The target is a phosphopantetheine-binding protein from Alteromonadaceae, or possibly one domain of it. Its site is a largely helical surface that mixes exposed glutamates with threonines and aliphatic side chains.

Target sequence: MNNEQTLKTVITRLILEIAPEADIESLDPNEDFREELDLDSIDFMNLLEAVNLETGVTISESDYDQVNTLQSMIEYIESKK

The binder is an antibody Fv, which starts as: VH: QVQLQESGPGLVKPSETLSLTCTVSGFSVWLYVHHWVRQAPGKGLEWLGVITVVEDTRYNTPFTSRLTISVDTSKNQFSLKLSSVTAADTAVYYCARLEHRAIAHWGQGTLVTVSS VL: EIVLTQSPDFQSVTPKEKVTITCRASQSVGNSLHWYQQKPDQSPKLLIKHATTLLSGIPSRFSGSGSGTDFTLTINSLEAEDAATYYCQQYYQLPATFGQGTKLEIK

The prefixes H: and L: mark its heavy and light chains, unprefixed residues belong to the target, and numbering is sequential along each chain. All structures and binding effects here are computed, not measured. Each step mutates the template, the best design so far.

Step 1 changes H:histidine 100 to proline and L:serine 32 to tyrosine. The histidine, in CDR-H3, rests against Glu17, while the serine, in CDR-L1, grazes Glu49. The pair is predicted to impair binding severely, and the template is kept. No reliable complex is found. Proline may distort the loop, or tyrosine may crowd the interface.

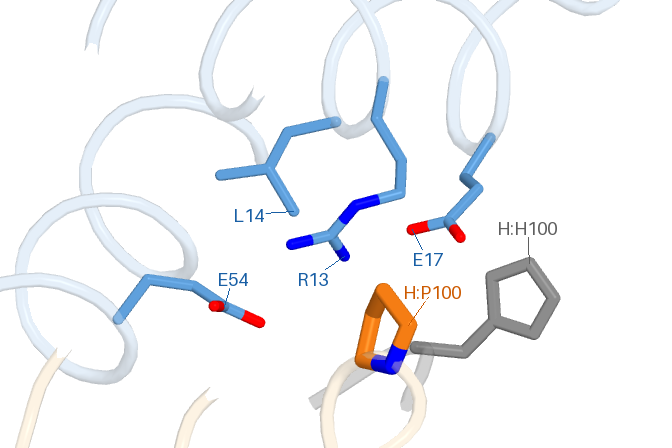
H:histidine 100 to proline, with the old side chain gray, the new one orange, and target residues Arg13, Leu14, Glu17 and Glu54 blue. In every panel, a dashed line is a polar contact in that particular model; the text goes by what most predictions agree on, which may be fewer bonds.

Step 2 changes H:leucine 31 to glutamate and H:arginine 101 to methionine. The CDR-H1 leucine lies against Thr6 and Thr9. The CDR-H3 arginine hydrogen-bonds to Asn46, forms a salt bridge with Glu49 and runs along Ala50 and Leu53. Should the binder carry both mutations, its predicted affinity will fall, so neither is retained. Methionine still touches Glu49, Ala50 and Leu53 but cannot make the polar bonds. Glutamate keeps only a backbone hydrogen bond to Arg13, leaving the threonines to H:Trp30, and H:Leu98 loses Leu53. The lost leucine packing is a plausible cost.

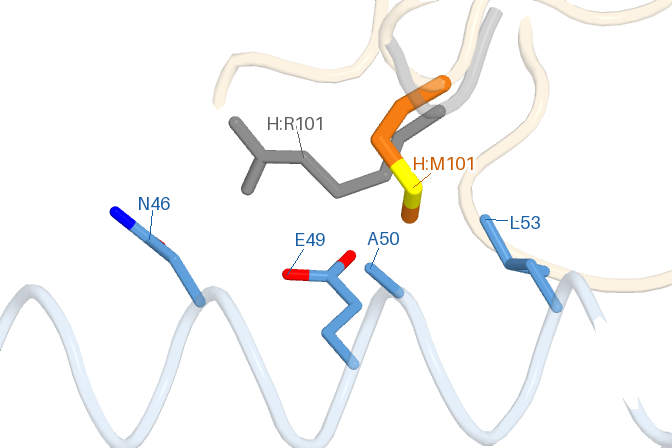
H:arginine 101 to methionine, beside Asn46, Glu49, Ala50 and Leu53.

Step 3 changes H:tryptophan 30 to leucine and H:threonine 52 to arginine. The CDR-H1 tryptophan brushes Thr6, and the CDR-H2 threonine contacts Glu54 and Thr55. Predicted binding goes down sharply, and the template stands. The model finds no dependable docking, perhaps because arginine is too long for the threonine's space.

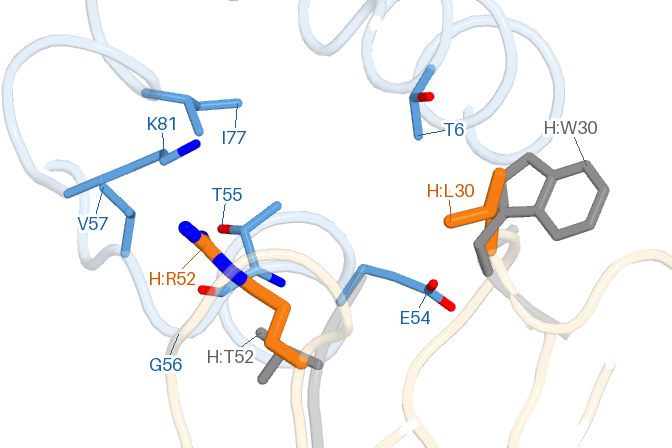
H:threonine 52 to arginine and H:tryptophan 30 to leucine, overlaid on the template's pose near Thr6, Glu54 and Thr55.

Step 4 changes H:valine 54 to leucine in CDR-H2, where valine touches Thr55 and Lys81. This mutation is predicted to improve binding, and the variant becomes the template. Leucine keeps both contacts and also reaches Leu7, although H:Thr52 loses Glu54. The longer side chain likely buries more nonpolar surface.

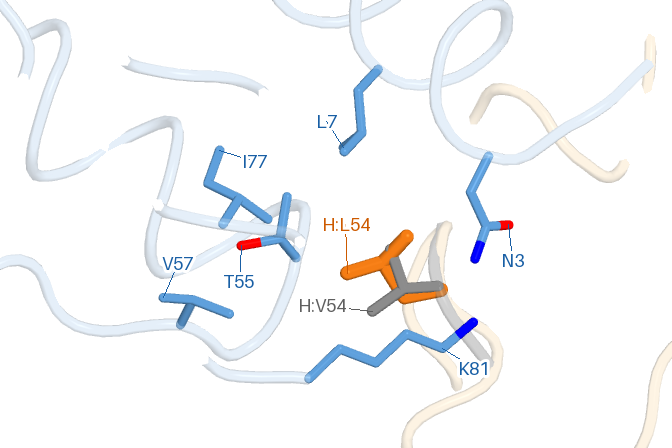
H:valine 54 to leucine, with Leu7, Thr55, Ile77 and Lys81.

Step 5 changes H:valine 53 to asparagine and H:arginine 101 to histidine. The CDR-H2 valine meets Val10 and Thr55, and its backbone hydrogen-bonds to that of Glu54. The arginine spans the helix from Asn46 to Leu53. Should the binder carry this pair, its affinity is expected to fall steeply, so the template is unchanged. No trustworthy pose emerges. Asparagine may be too polar beside Val10, and a histidine ring may fit the helix poorly.

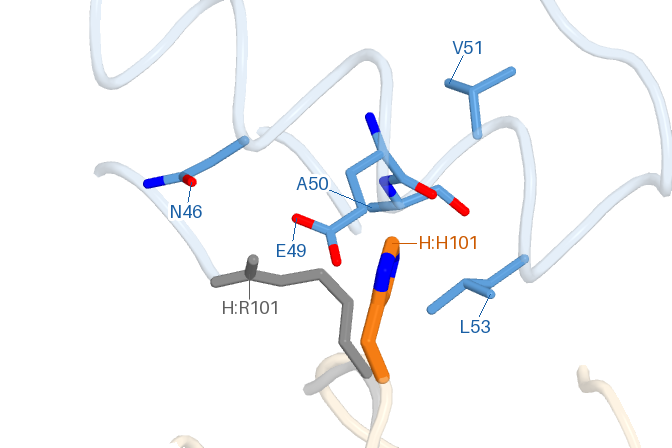
H:arginine 101 to histidine, overlaid on the template's pose near Asn46, Glu49, Ala50 and Leu53.

Step 6 changes H:threonine 52 to asparagine and H:arginine 101 to methionine. The threonine now touches Thr55 and hydrogen-bonds to its backbone, while the arginine still bonds to Asn46 and Glu49. What happens to predicted binding is that it goes up, and both mutations enter the template. Asparagine keeps the Thr55 interactions and adds Glu54, methionine lies along Glu49, Ala50 and Leu53, and H:Asp56 gains a salt bridge to Lys81. Neither mutation earns sole credit, but the arginine's polar bonds appear dispensable, which points to H:Glu31 as the likelier burden in step 2.

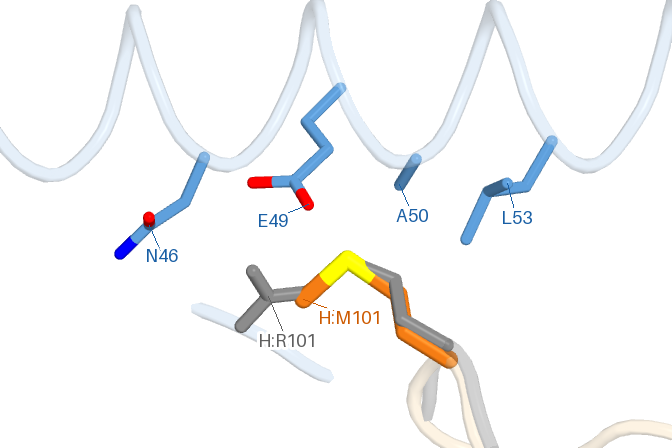
H:arginine 101 to methionine, facing Asn46, Glu49, Ala50 and Leu53.

Step 7 changes H:asparagine 52 to histidine and H:valine 53 to tyrosine. Both old residues contact Glu54 and Thr55, and the valine also meets Val10. These mutations are expected to impair binding greatly and are set aside. The binder cannot be placed with confidence, suggesting that there is too little room for two rings where the backbones approach closely.

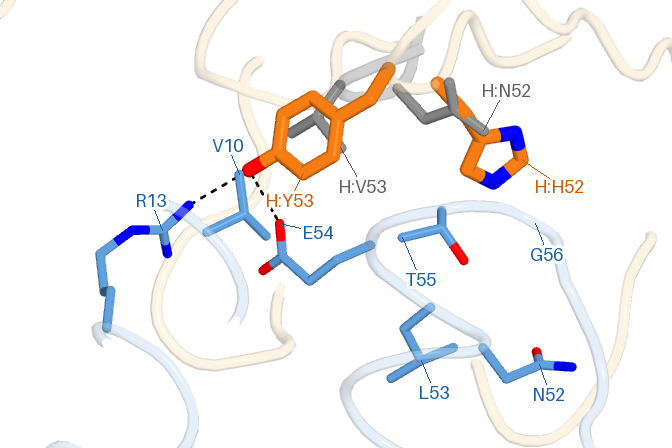
H:valine 53 to tyrosine and H:asparagine 52 to histidine, near Val10, Glu54 and Thr55.

Step 8 changes H:valine 33 to isoleucine and H:leucine 54 to glycine. The CDR-H1 valine abuts Glu54, and the leucine covers Leu7, Thr55 and Lys81. Should the binder carry both, its computed affinity will fall far below that of the template, which stays. The predicted pose is uncertain. Glycine removes the side chain favored in step 4, and isoleucine may also crowd Glu54.

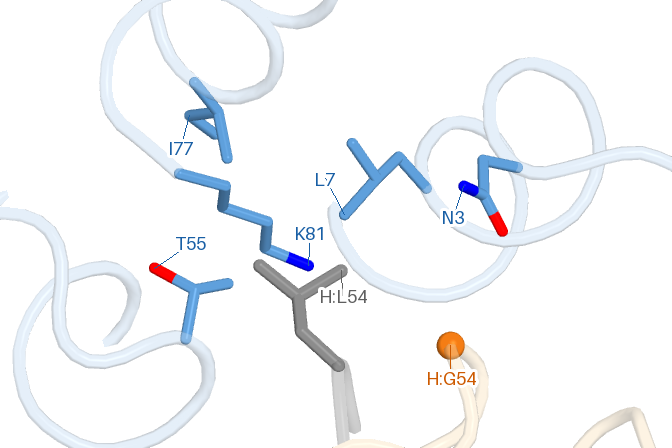
H:leucine 54 to glycine, with Leu7, Thr55 and Lys81.

Step 9 changes H:leucine 31 to glycine and H:valine 53 to isoleucine. The leucine touches Thr6 and Thr9, and the valine touches Val10, Glu54 and Thr55. Modelled binding goes down a long way, and neither mutation is kept. Both backbone hydrogen bonds survive, but glycine loses the threonines, with H:Trp30 picking up only Thr6. H:Ile53 and H:Asn52 no longer press against Glu54, and the Lys81 salt bridge disappears. Backbone bonding alone seems unable to make up for lost side-chain fit.

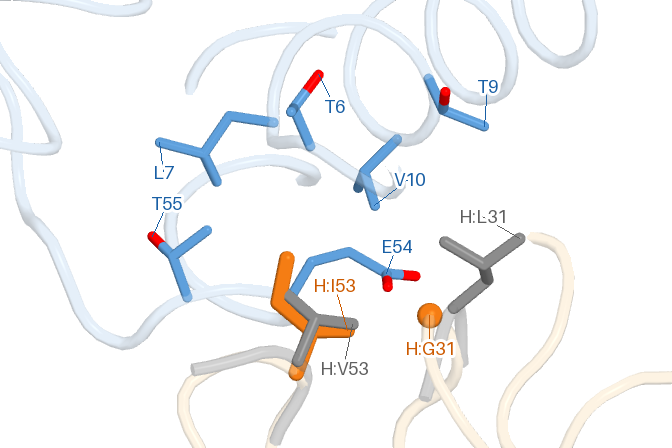
H:valine 53 to isoleucine and H:leucine 31 to glycine, near Thr6, Thr9, Val10, Glu54 and Thr55.

Step 10 changes H:glutamate 99 to serine and L:leucine 94 to glutamine. The CDR-H3 glutamate sits near the like-charged Glu17, and the CDR-L3 leucine has no lasting target contact. The pair makes little difference to predicted binding, so the template remains. Neither new residue engages the target steadily. The repulsion removed may be weak, as is common between charges exposed to water.

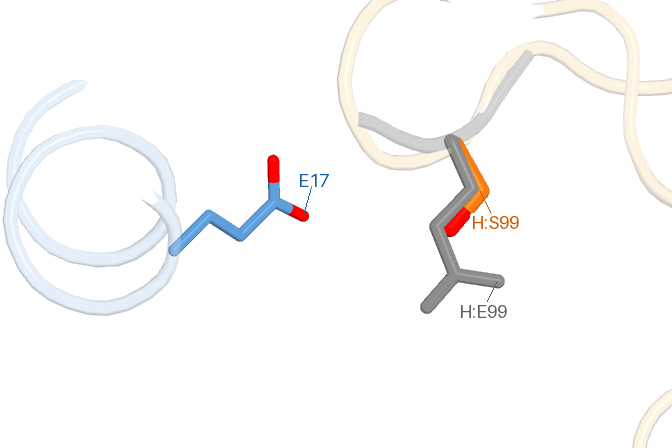
H:glutamate 99 to serine, shown with Glu17.

Step 11 changes H:tryptophan 30 to glycine and L:tyrosine 91 to leucine. In this template the tryptophan leans on Met1, and the CDR-L3 tyrosine only skims Leu53. Should the binder carry these mutations, its predicted affinity will rise, and both are carried forward. Leucine settles against Leu53, while glycine just grazes Thr6. The Lys81 salt bridge is lost, as is the close approach of H:Glu99 to Glu17. A better aliphatic fit or a more flexible CDR-H1 could explain the gain, but the two cannot be separated.

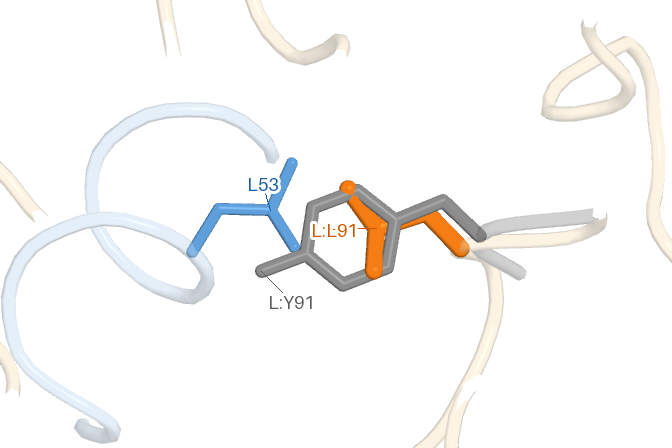
L:tyrosine 91 to leucine, shown with Leu53.

Step 12 changes H:leucine 31 to aspartate and H:histidine 100 to serine. The leucine lies over Thr6 and Thr9, and the histidine against Glu17. What happens to computed binding is that it goes down, leaving the template in place. Aspartate retains only the backbone bond to Arg13, and serine scarcely reaches Glu17. New bonds to Lys81 from H:Asp56 and the H:Leu54 backbone do not compensate. As in steps 2 and 9, position H:31 loses the threonines, which likely contributes.

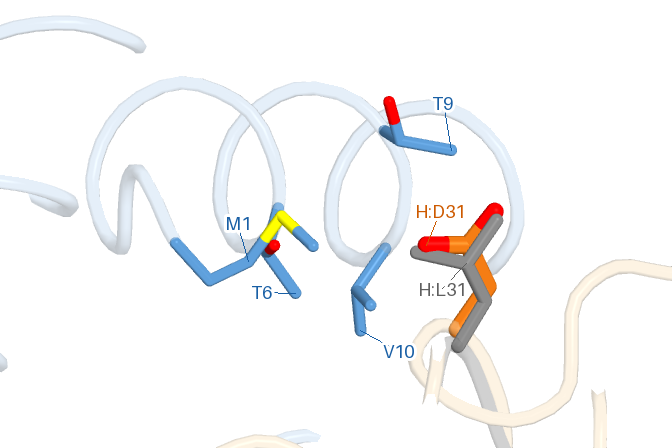
H:leucine 31 to aspartate, near Met1, Thr6, Thr9 and Val10.

Step 13 changes H:histidine 100 to alanine and H:alanine 104 to aspartate, both in CDR-H3. The histidine contacts Glu17, whereas the old alanine has no stable partner on the target. These mutations are expected to leave binding much as it is, and they are not adopted. H:Ala100 hardly meets Glu17, H:Asp104 makes no lasting contact, and H:Glu99 again nears Glu17. The histidine's contact thus appears minor, implicating aspartate in step 12.

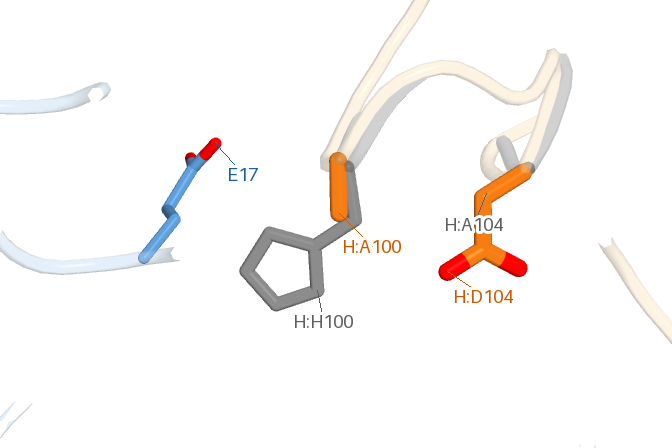
H:histidine 100 to alanine and H:alanine 104 to aspartate, shown with Glu17.

Step 14 changes H:asparagine 52 to valine and H:methionine 101 to histidine. The asparagine contacts Glu54 and bonds to the Thr55 backbone, and the methionine covers Glu49, Ala50 and Leu53. Should the binder carry both, its modelled affinity will fall heavily, so the template holds. No convincing complex is predicted. Valine's side chain cannot form the hydrogen bond, and histidine may again be a poor substitute for a long, flexible chain.

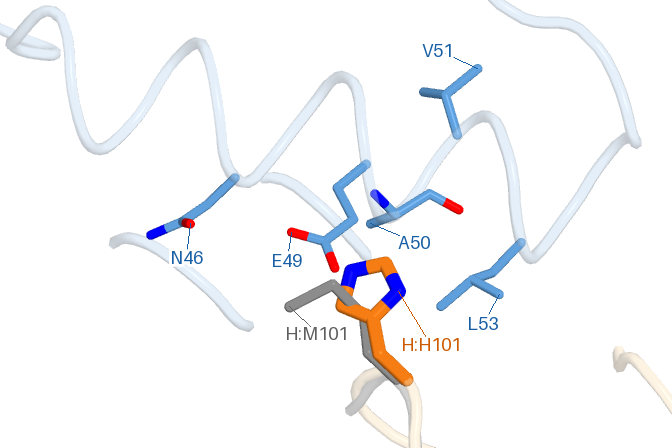
H:methionine 101 to histidine, overlaid on the template's pose near Glu49, Ala50 and Leu53.

Step 15 changes H:asparagine 52 to histidine and H:leucine 98 to serine. The asparagine sits against Glu54 and Thr55, and the CDR-H3 leucine against Leu53. Predicted binding goes down drastically, and the variant is dropped. With no well-defined pose, contacts cannot explain the loss. Histidine may be too bulky, consistent with step 7, and serine would offer Leu53 little nonpolar surface.

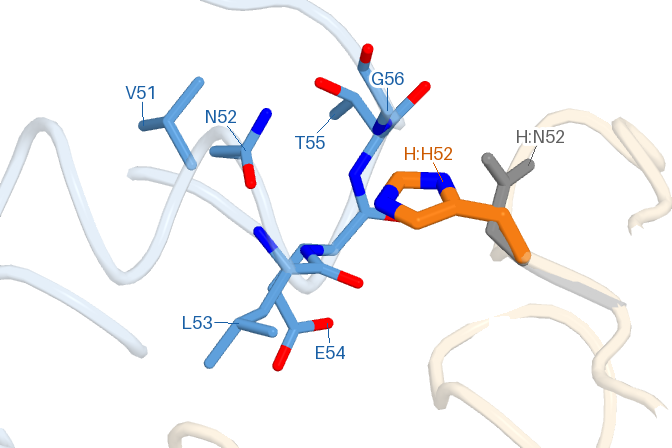
H:asparagine 52 to histidine, overlaid on the template's pose near Leu53, Glu54 and Thr55.

Step 16 changes H:leucine 31 to phenylalanine and L:serine 32 to lysine. The leucine contacts Thr6 and Thr9, and the serine lightly touches Glu49. The pair makes no appreciable difference to computed binding, and the template is retained. Phenylalanine preserves both threonine contacts and the backbone bond to Arg13, suggesting that another large hydrophobic residue can serve. Lysine forms a salt bridge with Glu49, whose benefit may be offset by the cost of shedding water.

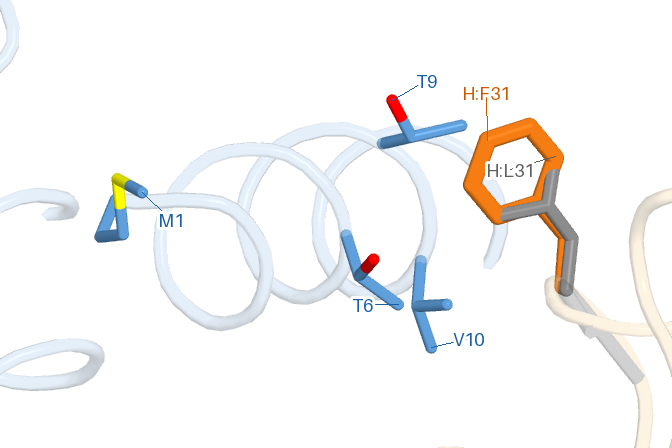
H:leucine 31 to phenylalanine, near Met1, Thr6, Thr9 and Val10.

The best design in the series is the template from step 11, predicted to bind far better than the start and to form a well-defined interface. It carries H:tryptophan 30 to glycine, H:threonine 52 to asparagine, H:valine 54 to leucine, H:arginine 101 to methionine and L:tyrosine 91 to leucine.

Its sequence is: VH: QVQLQESGPGLVKPSETLSLTCTVSGFSVGLYVHHWVRQAPGKGLEWLGVINVLEDTRYNTPFTSRLTISVDTSKNQFSLKLSSVTAADTAVYYCARLEHMAIAHWGQGTLVTVSS VL: EIVLTQSPDFQSVTPKEKVTITCRASQSVGNSLHWYQQKPDQSPKLLIKHATTLLSGIPSRFSGSGSGTDFTLTINSLEAEDAATYYCQQLYQLPATFGQGTKLEIK

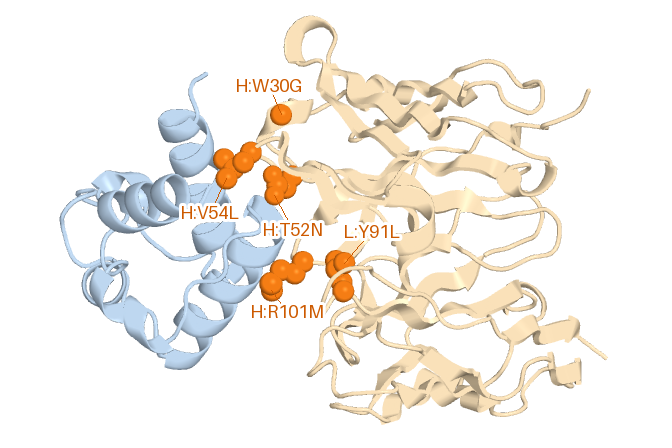
The whole final complex, with the target pale blue, the binder pale orange and the side chains that differ from the start as orange spheres.

For this target, the predictions favor close nonpolar packing supported by hydrogen bonds involving the backbone. In CDR-H2, they favor a compact polar residue such as H:Asn52 to bond with Thr55, the small aliphatic H:Val53 beside Val10 and Glu54, and the longer H:Leu54 to reach Leu7. In CDR-H1, position H:31 suits leucine or phenylalanine over Thr6 and Thr9, while H:Tyr32 and H:Val33 meet Arg13 and Glu54. Leu53 is best surrounded by flexible hydrophobic side chains, here H:Leu98, H:Met101 and L:Leu91. Contacts with Glu17 and salt bridges to Glu49 or Lys81 appear to add little.

The cautions come from paired mutations, so each is tentative. The predictions disfavor acidic residues or glycine at H:31, bulky or purely nonpolar residues at H:52, larger or polar ones at H:53, glycine at H:54, serine at H:98, proline at H:100 and histidine at H:101.